The target is a GIY-YIG nuclease family protein from Pseudomonadota.

Target sequence: MYIGQTGALKDRLYTHEGTRDSWNRAVAVLSLTNAFTSTHVGYLEWHSIQEARKAARFRLENVNGGSRPHTPPPLEADCQEIHETASVLLATLGYTPFKPLADRSQATELLCRGPDTDAKGLYGSEGMVVLKGSVGRREVVASFGAASKAVREQLLAEKVIIEEGRYIRFTQDYQFRSPSAASGCLLGRPSNGWDDWKSADGRSLDELERRASLQLAKDN

Starting minibinder: MKLLILPLIYDPEKDKLFPPKDITIEDLKKMGFDIPPIGDGDFEFSPEVIEIIKKNKNILYAKF

Predicted complex (target, then binder):
């Protein structure tokens, strides 16, 4: 997960796709009356990063949390109320980046299946662990990004994966930084790992995490 | 202050923003948002929603 601020949301998301592994899911928080100032979003960005780090539900890709911005106490109180309101509204939609996982030892085994792809993984706060023996597609599509190609080359060089005919195989467990990085590597194409990782009963990782988030909101 | 919480999908090939398939306009309205029409669930956001996004100079976001 990455937390940021922008005045040009679509252009900012385009920059992330062009320079990072494939992901295509986000949440935006904005004022209906355009009442957010740069001071509001500067504090909210910093504060949201701190709260998401404490919760450890998602791996943060933010290089650092930055320094606490100088914010007058009345404005700081307003921003804390905005964060609390946004957190409640996000929770009702099934997004709980600020709520800790109840128990990480209960991670559900997920499946990633597709052409020449049959893999098992565990989702956690540190990302997606692809299990030993998992199989993916050897051939990649033309739209397979440079960062994803570099990860495959590194994994081949370290013999974390081996090539077996039309397949790649994991010789050991390997932790990817995100579900999408893992499924993209396995499928050999841009992938939304939140949809492409599924439980045995066919529920996507998105459905599983949204359901777990709603239960946490009810319990708090 | 009235907040808009907007879950979205970005498609870099089409360069378009879409609503997630499992979140409906009715769900957002039940939360008390007076939200301009969001497009059909299988298509991009409505021009009204896109215009609100463009008008906001200060947007907080999270990507997953």
């Amino acid at each position: 997960m990455y937390i940021g601020q922008t005045g040009a949301l679509k252009d900012r998301l385009y920059t992330h796709e062009g320079t990072r592994d494939s992901w295509n899911r986000a949440v935006a928080v904005l004022s209906l009356t355009n009442a957010f100032t740069s001071t509001h979003v500067g504090y909210l960005e910093w504060h949201s990063i701190q709260e998401a780090r404490k919760a450890a539900r998602f791996r943060l890709e933010n290089v650092n949390g930055g320094s606490r911005p100088h914010t007058p106490p009345p404005l700081e109180a307003d921003c804390q109320e905005i964060h609390e309101t946004a957190s409640v509204l996000l929770a009702t939609l099934g997004y709980t980046p600020f709520k800790p996982l109840a128990d990480r030892s209960q991670a559900t085994e997920l499946l990633c299946r597709g052409p020449d792809t049959d893999a098992k993984g565990l989702y956690g706060s540190e990302g997606m662990v692809v299990l030993k023996g998992s199989v993916g597609r050897r051939e990649v599509v033309a739209s397979f990004g440079a960062a994803s190609k570099a990860v495959r080359e590194q994994l081949l060089a370290e013999k974390v994966i081996i090539e077996e005919g039309r397949y790649i195989r994991f010789t050991q467990d390997y932790q990817f930084r995100s579900p999408s990085a893992a499924s993209g590597c396995l499928l050999g194409r841009p992938s939304n790992g939140w949809d492409d990782w599924k439980s045995a009963d066919g529920r996507s990782l998105d459905e599983l995490e949204r359901r777990a988030s709603l239960q946490l909101a009810k319990d708090n | 202050m009235k907040l808009l919480i907007l879950p979205l999908i970005y498609d870099p090939e089409k360069d378009k923003l879409f609503p997630p398939k499992d979140i409906t306009i009715e769900d957002l309205k039940k939360m008390g948002f007076d939200i301009p029409p969001i497009g059909d669930g299988d298509f991009e956001f409505s021009p009204e929603v896109i215009e609100i996004i463009k008008k906001n100079k200060n947007i907080l976001y999270a990507k997953f």

Every structure here is a model, and every verdict on binding is a prediction drawn from it, not a measurement.

## Step 1: I9T/P19L/K63I

Binder I9 rests against target N24, P19 has no lasting partner, and K63 lies along target Y2, H16 and W23. The changes bring a predicted loss, so the starting design remains the current lead. L19 reaches target L13 and Y14, but T9 only grazes the surface and I63 trades the lysine's packing for target N24. Any of them could be responsible.

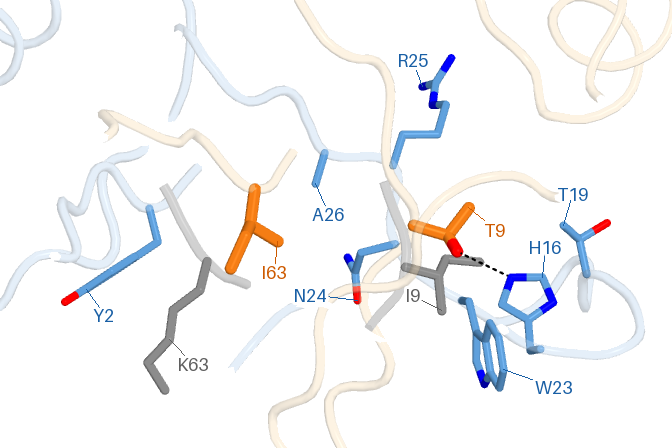
K63I and I9T near target Y2, H16, W23 and N24, with the old binder overlaid on the new pose (old side chains gray, new orange, target blue). Dashes in these pictures mark polar contacts in a single prediction; only those that persist from model to model count as bonds in the text.

## Step 2: I9V/D15S

Binder I9 contacts target N24, and D15 forms a salt bridge with target K10. The modelled interaction is essentially unchanged, and the lead stays. V9 makes only faint contact, while S15 hydrogen-bonds to target Y14. The salt bridge seems dispensable.

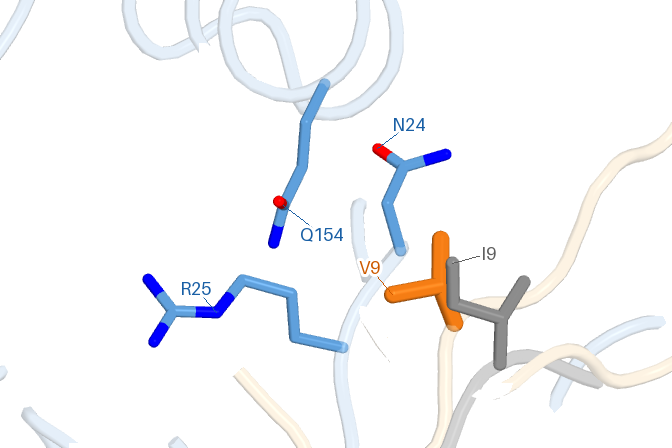
I9V beside target N24 and R25, with the old binder overlaid on the new pose.

## Step 3: L6K/L8Y

In the binder's first strand, L6 and L8 pair backbone to backbone with target A28 and A26. This step is computed to be unfavorable. The pairing survives, and Y8 reaches target L9 and L13. Polar groups may be unwelcome in this greasy area.

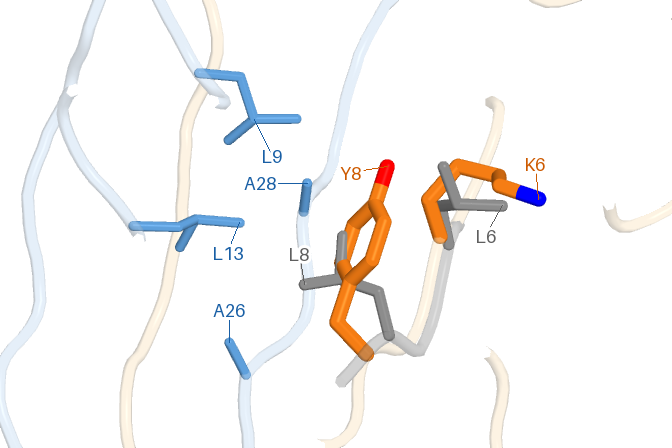
L8Y and L6K with target L9, L13, A26 and A28.

## Step 4: L6M/K57Y

Binder L6 bonds to target A28 through its backbone, while K57, in a loop, skims target T6, G7 and N34. The predicted loss is large. Both replacements keep those contacts, and although the binder's hold on target K10 loosens elsewhere, no clear cause emerges.

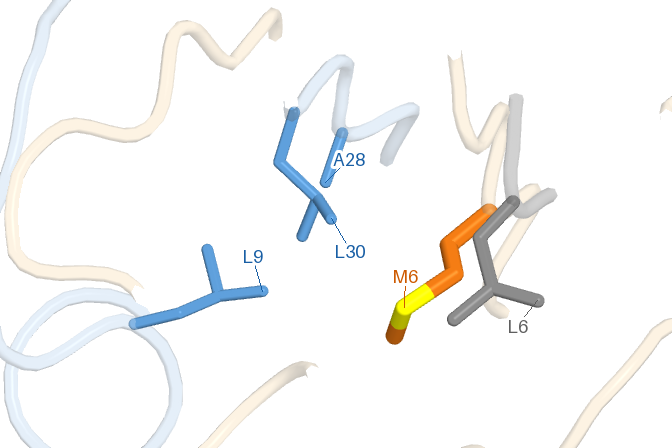
L6M among target L9, A28 and L30.

## Step 5: N56H/K63I

Binder loop residue N56 hydrogen-bonds to the backbone of target S31, and K63 lies against target Y2, H16 and W23. The modelled interaction gets much weaker, and the binder cannot be placed reliably. Histidine may fail to reproduce the asparagine's bond, but its effect cannot be separated from that of I63.

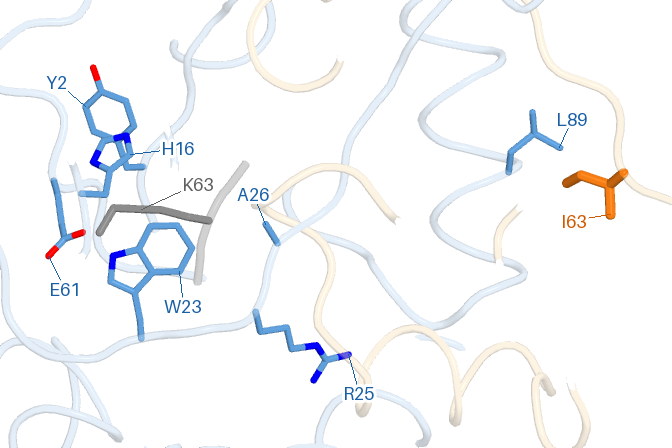
K63I near target Y2, H16 and W23, with the variant overlaid on the earlier design's pose.

## Step 6: P7L/A62V

Binder P7 touches target L93 and Y95, and A62, in the last strand, touches target M1 and pairs with V27. The pair is computed to be strongly unfavorable. L7 leaves target L93 for R211, and V62 adds target I3. These may be tight spots that resist larger side chains.

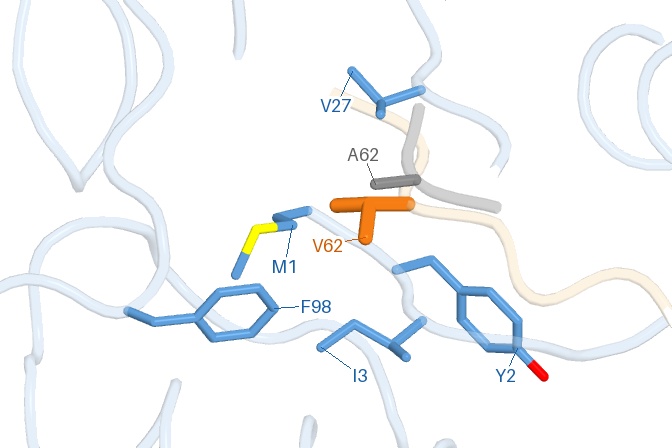
A62V beside target M1, I3 and V27.

## Step 7: L8I/K63Y

Binder L8 sits on target A26, and K63 on target Y2, H16 and W23. Neither gain nor loss is predicted, and the starting design still leads. I8 adds target L13, while Y63 keeps the lysine's partners and adds target A26. Position 63 apparently needs no positive charge.

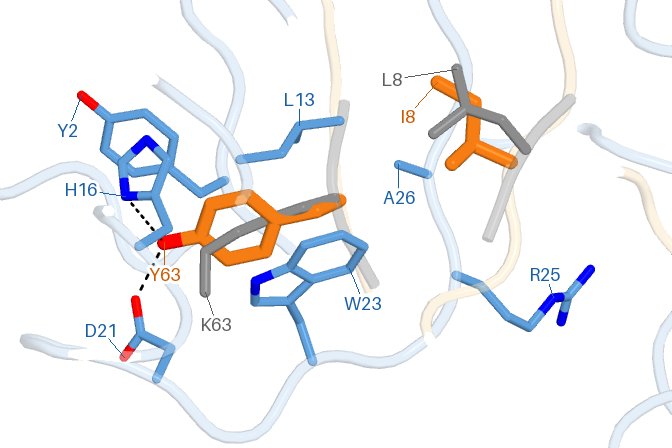
K63Y and L8I with target Y2, L13, H16, W23 and A26.

## Step 8: L17I/M31I

Binder L17, in the second strand, leans on target K10, and M31, in the first helix, on target T92 and L93. The modelled interaction gets stronger, and this becomes the current lead. I17 now meets target L13, Y14 and W23, and I31 adds target L89. Both plausibly cover hydrophobic surface better, so the credit cannot be divided.

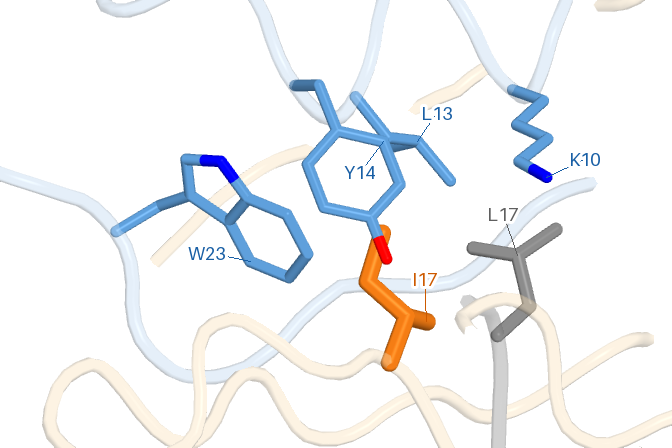
L17I with target K10, L13, Y14 and W23.

## Step 9: K2E/L4P/Y10F

Binder K2, L4 and Y10 make backbone bonds to target L32, L30 and N24, respectively. A large predicted loss follows. The pose shifts: E2 comes away, P4 pairs with target A26, and F10 moves to target L30 and L32. Proline lacks a backbone NH, which could explain why the strand abandons its alignment.

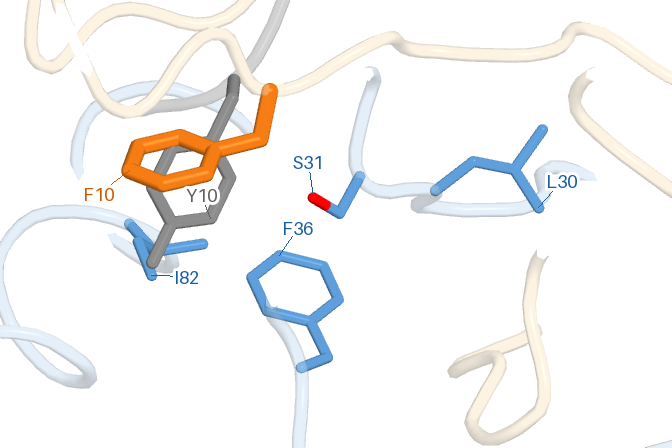
Y10F near target L30, F36 and I82, with the old binder overlaid on the new pose.

## Step 10: P12K/K63L

In the current lead, binder P12 touches target P190, S191 and N192. K63 contacts target Y2, L13 and W23 and forms a salt bridge with target E17. The step is computed to be favorable, and both changes are carried forward.

K12 hardly engages the target, while L63 nestles against target Y2, H16 and W23. Elsewhere, binder D42 gains a salt bridge with target K10. Leucine probably suits the aromatic patch, though it is not tested alone.

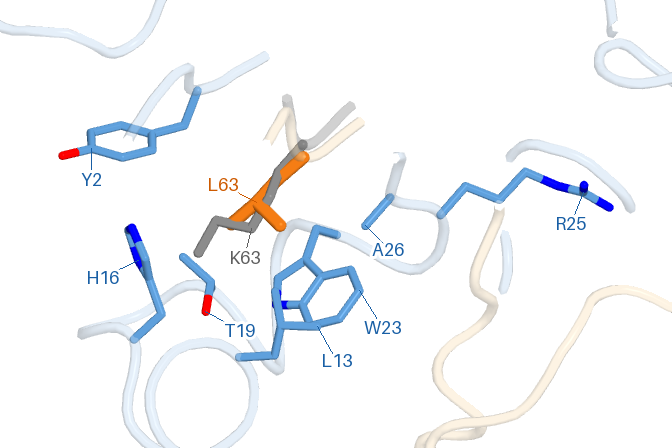
K63L among target Y2, L13, H16 and W23.

## Step 11: L4K/L63N

Binder L4 covers target L30 and L32, and L63 covers target Y2, H16 and W23. The modelled interaction weakens sharply. K4 loses its packing and the first strand slips out of register, while N63 keeps only W23 of its packing partners. Both sites likely prefer nonpolar side chains.

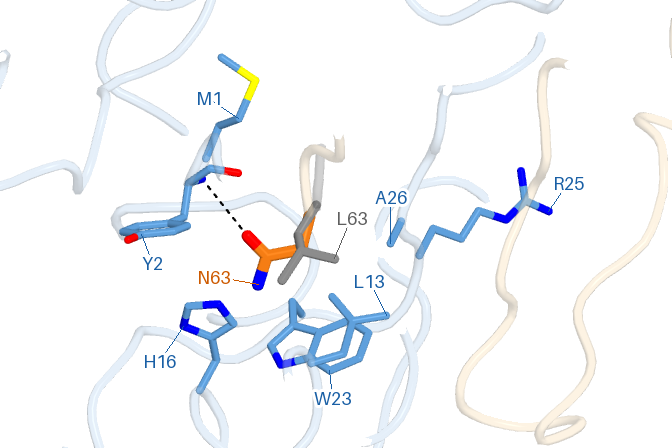
L63N near target Y2, H16 and W23.

## Step 12: L8F/Y61L

Binder L8 rests on target A26. Y61, in the last strand, spreads from target Y2 and G4 to R12 and L13, and hydrogen-bonds to target H16. The result is a predicted loss. F8 adds target L9 and L13, but L61 retains only target L13, A28 and the backbone bond to G4. Losing the tyrosine's ring and hydroxyl is the likelier cause.

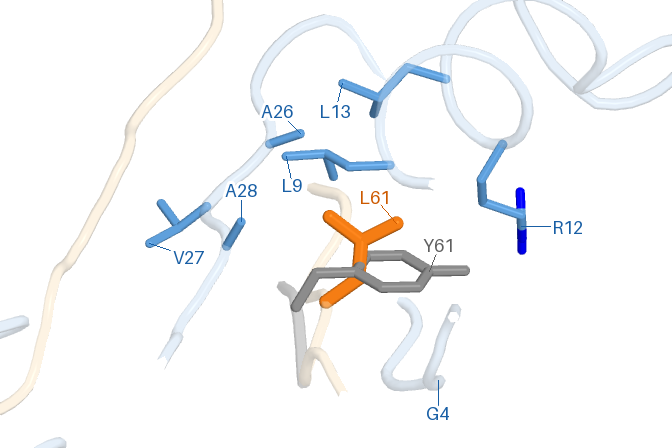
Y61L with target G4, R12, L13 and A28.

## Step 13: A62S/L63P

Binder A62 and L63 pair with the backbone of target V27 and Y2. These changes are computed to be highly unfavorable. S62 gains hydrogen bonds to target Y2 and Y95, while P63 exchanges target H16 for L13. Proline may strain the strand, and a buried hydroxyl may not repay the cost of shedding water.

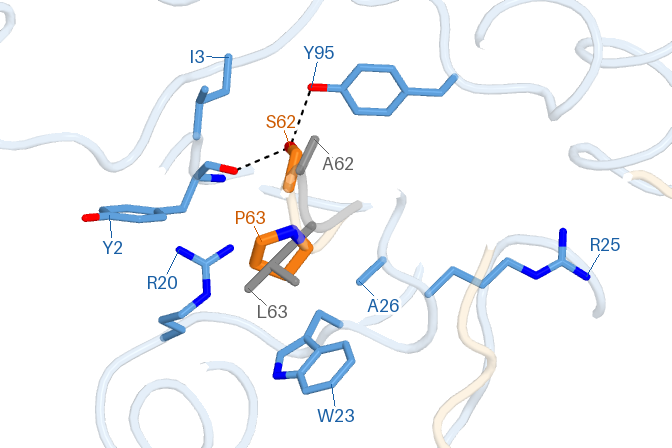
L63P and A62S with target Y2, I3, W23 and Y95.

## Step 14: M1S/I31M

Binder M1 lies against target A35, F36 and I82, and I31 against target L89, T92 and L93. The modelled interaction gets weaker. S1 just brushes target I82, and M31 holds only target L93. Reduced hydrophobic contact at either end could account for it.

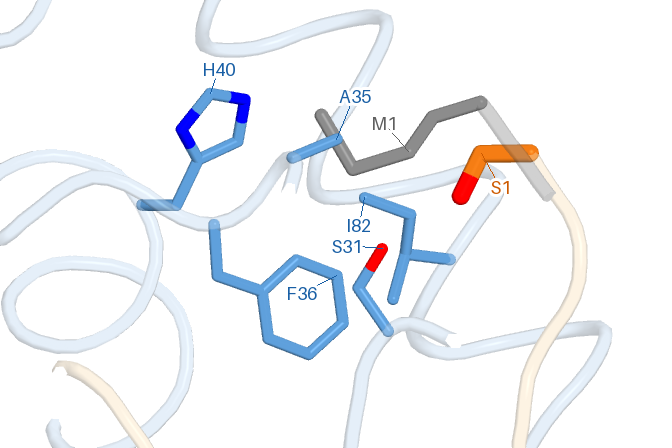
M1S near target A35, F36 and I82.

## Step 15: I5L/N58Q/I59L

Binder I5 fits among target V29, L89, L90 and L93. N58 hydrogen-bonds to the backbone of target F36, and I59 pairs with target T6. The predicted loss is severe, and the model finds no trustworthy placement. The changes are chemically mild, so exact shape may matter, including isoleucine's preference for strands.

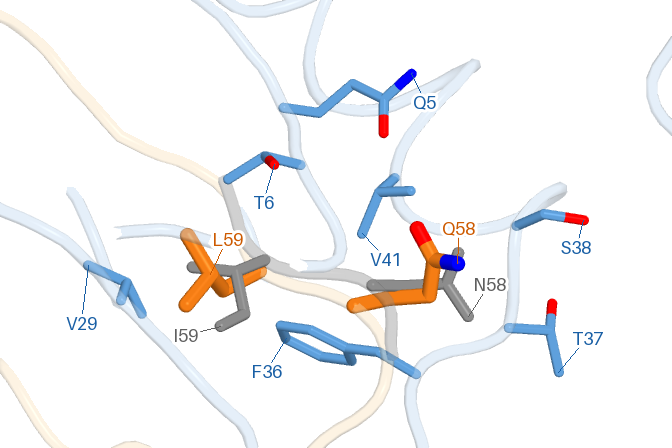
I59L and N58Q near target T6, F36, T37 and V41.

## Step 16: F18S/P19L/L63I

Binder F18 and P19 have no persistent target partners, while L63 contacts target Y2, H16 and W23. This is a predicted gain, and the variant becomes the current lead.

S18 and L19 stay clear of the target, while I63 adds target R20 and A26. Isoleucine may fit both strand and patch better, although its companions could act through the fold. I63 also appears in the predicted losses of steps 1 and 5, so context matters.

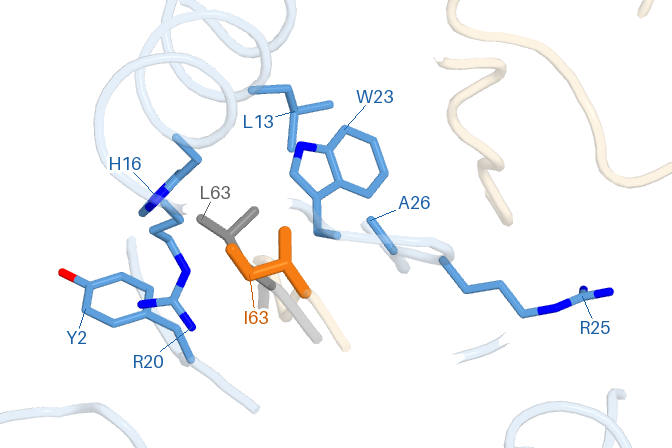
L63I among target Y2, H16, R20, W23 and A26.

## Step 17: L8I/D22S/A62E

Binder L8 touches target A26 and V27, loop residue D22 forms salt bridges with target R25 and R210, and A62 touches target M1. The modelled interaction becomes far weaker. I8 reaches target L9 and L13, S22 loses the bridges, and E62 presses against target V27 and Y95. Since L8I appears in neutral step 7, the lost bridges or a crowded glutamate seem more likely causes.

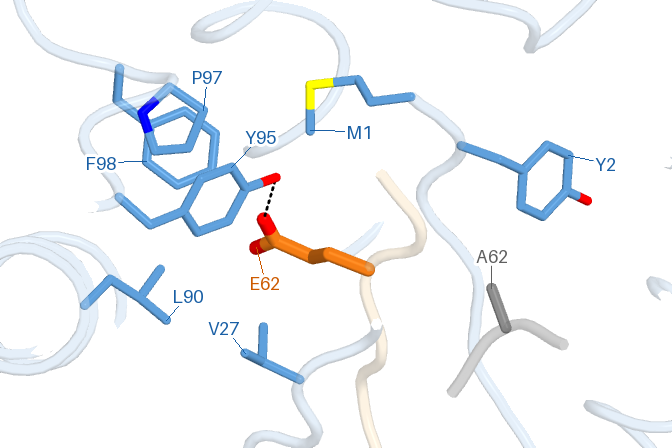
A62E near target M1, V27 and Y95, with the old binder overlaid on the new pose.

## Step 18: D22N/I31M

Binder D22 pairs its charge with target R25 and R210, and I31 contacts target L89, T92 and L93. The outcome is a large predicted loss. N22 is left with a hydrogen bond to target D206, and M31 lets go of target L89. Both echo earlier steps, suggesting that the acid and the branched side chain each contribute.

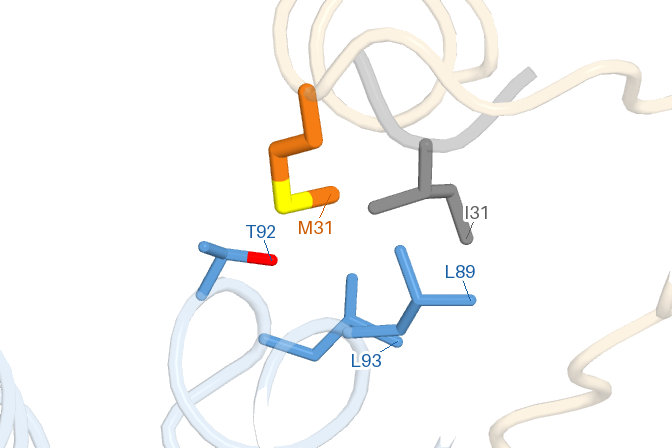
I31M with target L89, T92 and L93, with the old binder overlaid on the new pose.

## What this target wants

The best design is the lead from step 16, carrying P12K/L17I/F18S/P19L/M31I/K63I. Its interface is modelled with confidence, and its predicted gain over the start is large.

Final sequence: MKLLILPLIYDKEKDKISLPKDITIEDLKKIGFDIPPIGDGDFEFSPEVIEIIKKNKNILYAIF

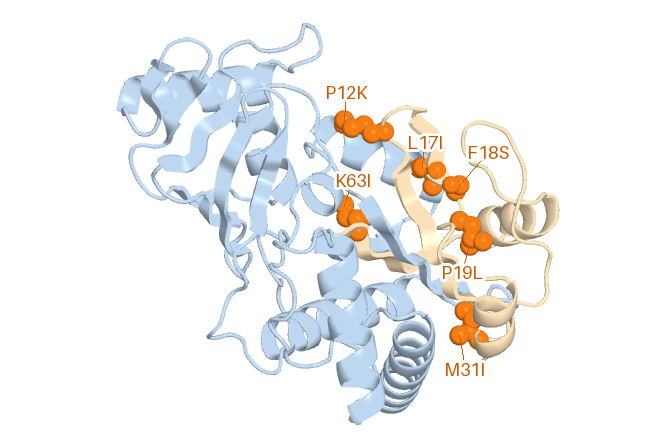
The whole final complex, with the target pale blue, the binder pale orange and side chains that differ from the start as orange spheres.

The predictions favor a binder that completes the target's sheet. Binder residues 2 to 10 pair along target L32 to N24, and residues 59 to 64 run between that stretch and target Y2 to T6.

They favor hydrophobic side chains at binder positions 1, 3, 4 and 5, facing target L30, L32, F36 and the helix from I82 to L93. Isoleucine suits position 31 on that helix and position 17 beside target L13, Y14 and W23. At 63, isoleucine or leucine suits the aromatic patch of target Y2, H16 and W23.

The favored designs also keep tyrosine at 61, a small alanine at 62, asparagines at 56 and 58 to bond with target backbone, and an acid at 22 facing target R25 and R210.

The predictions argue against new prolines in the pairing strands, polar replacements at hydrophobic sites, and extra bulk at 62. Because every step combines changes, these preferences for individual positions remain inferences.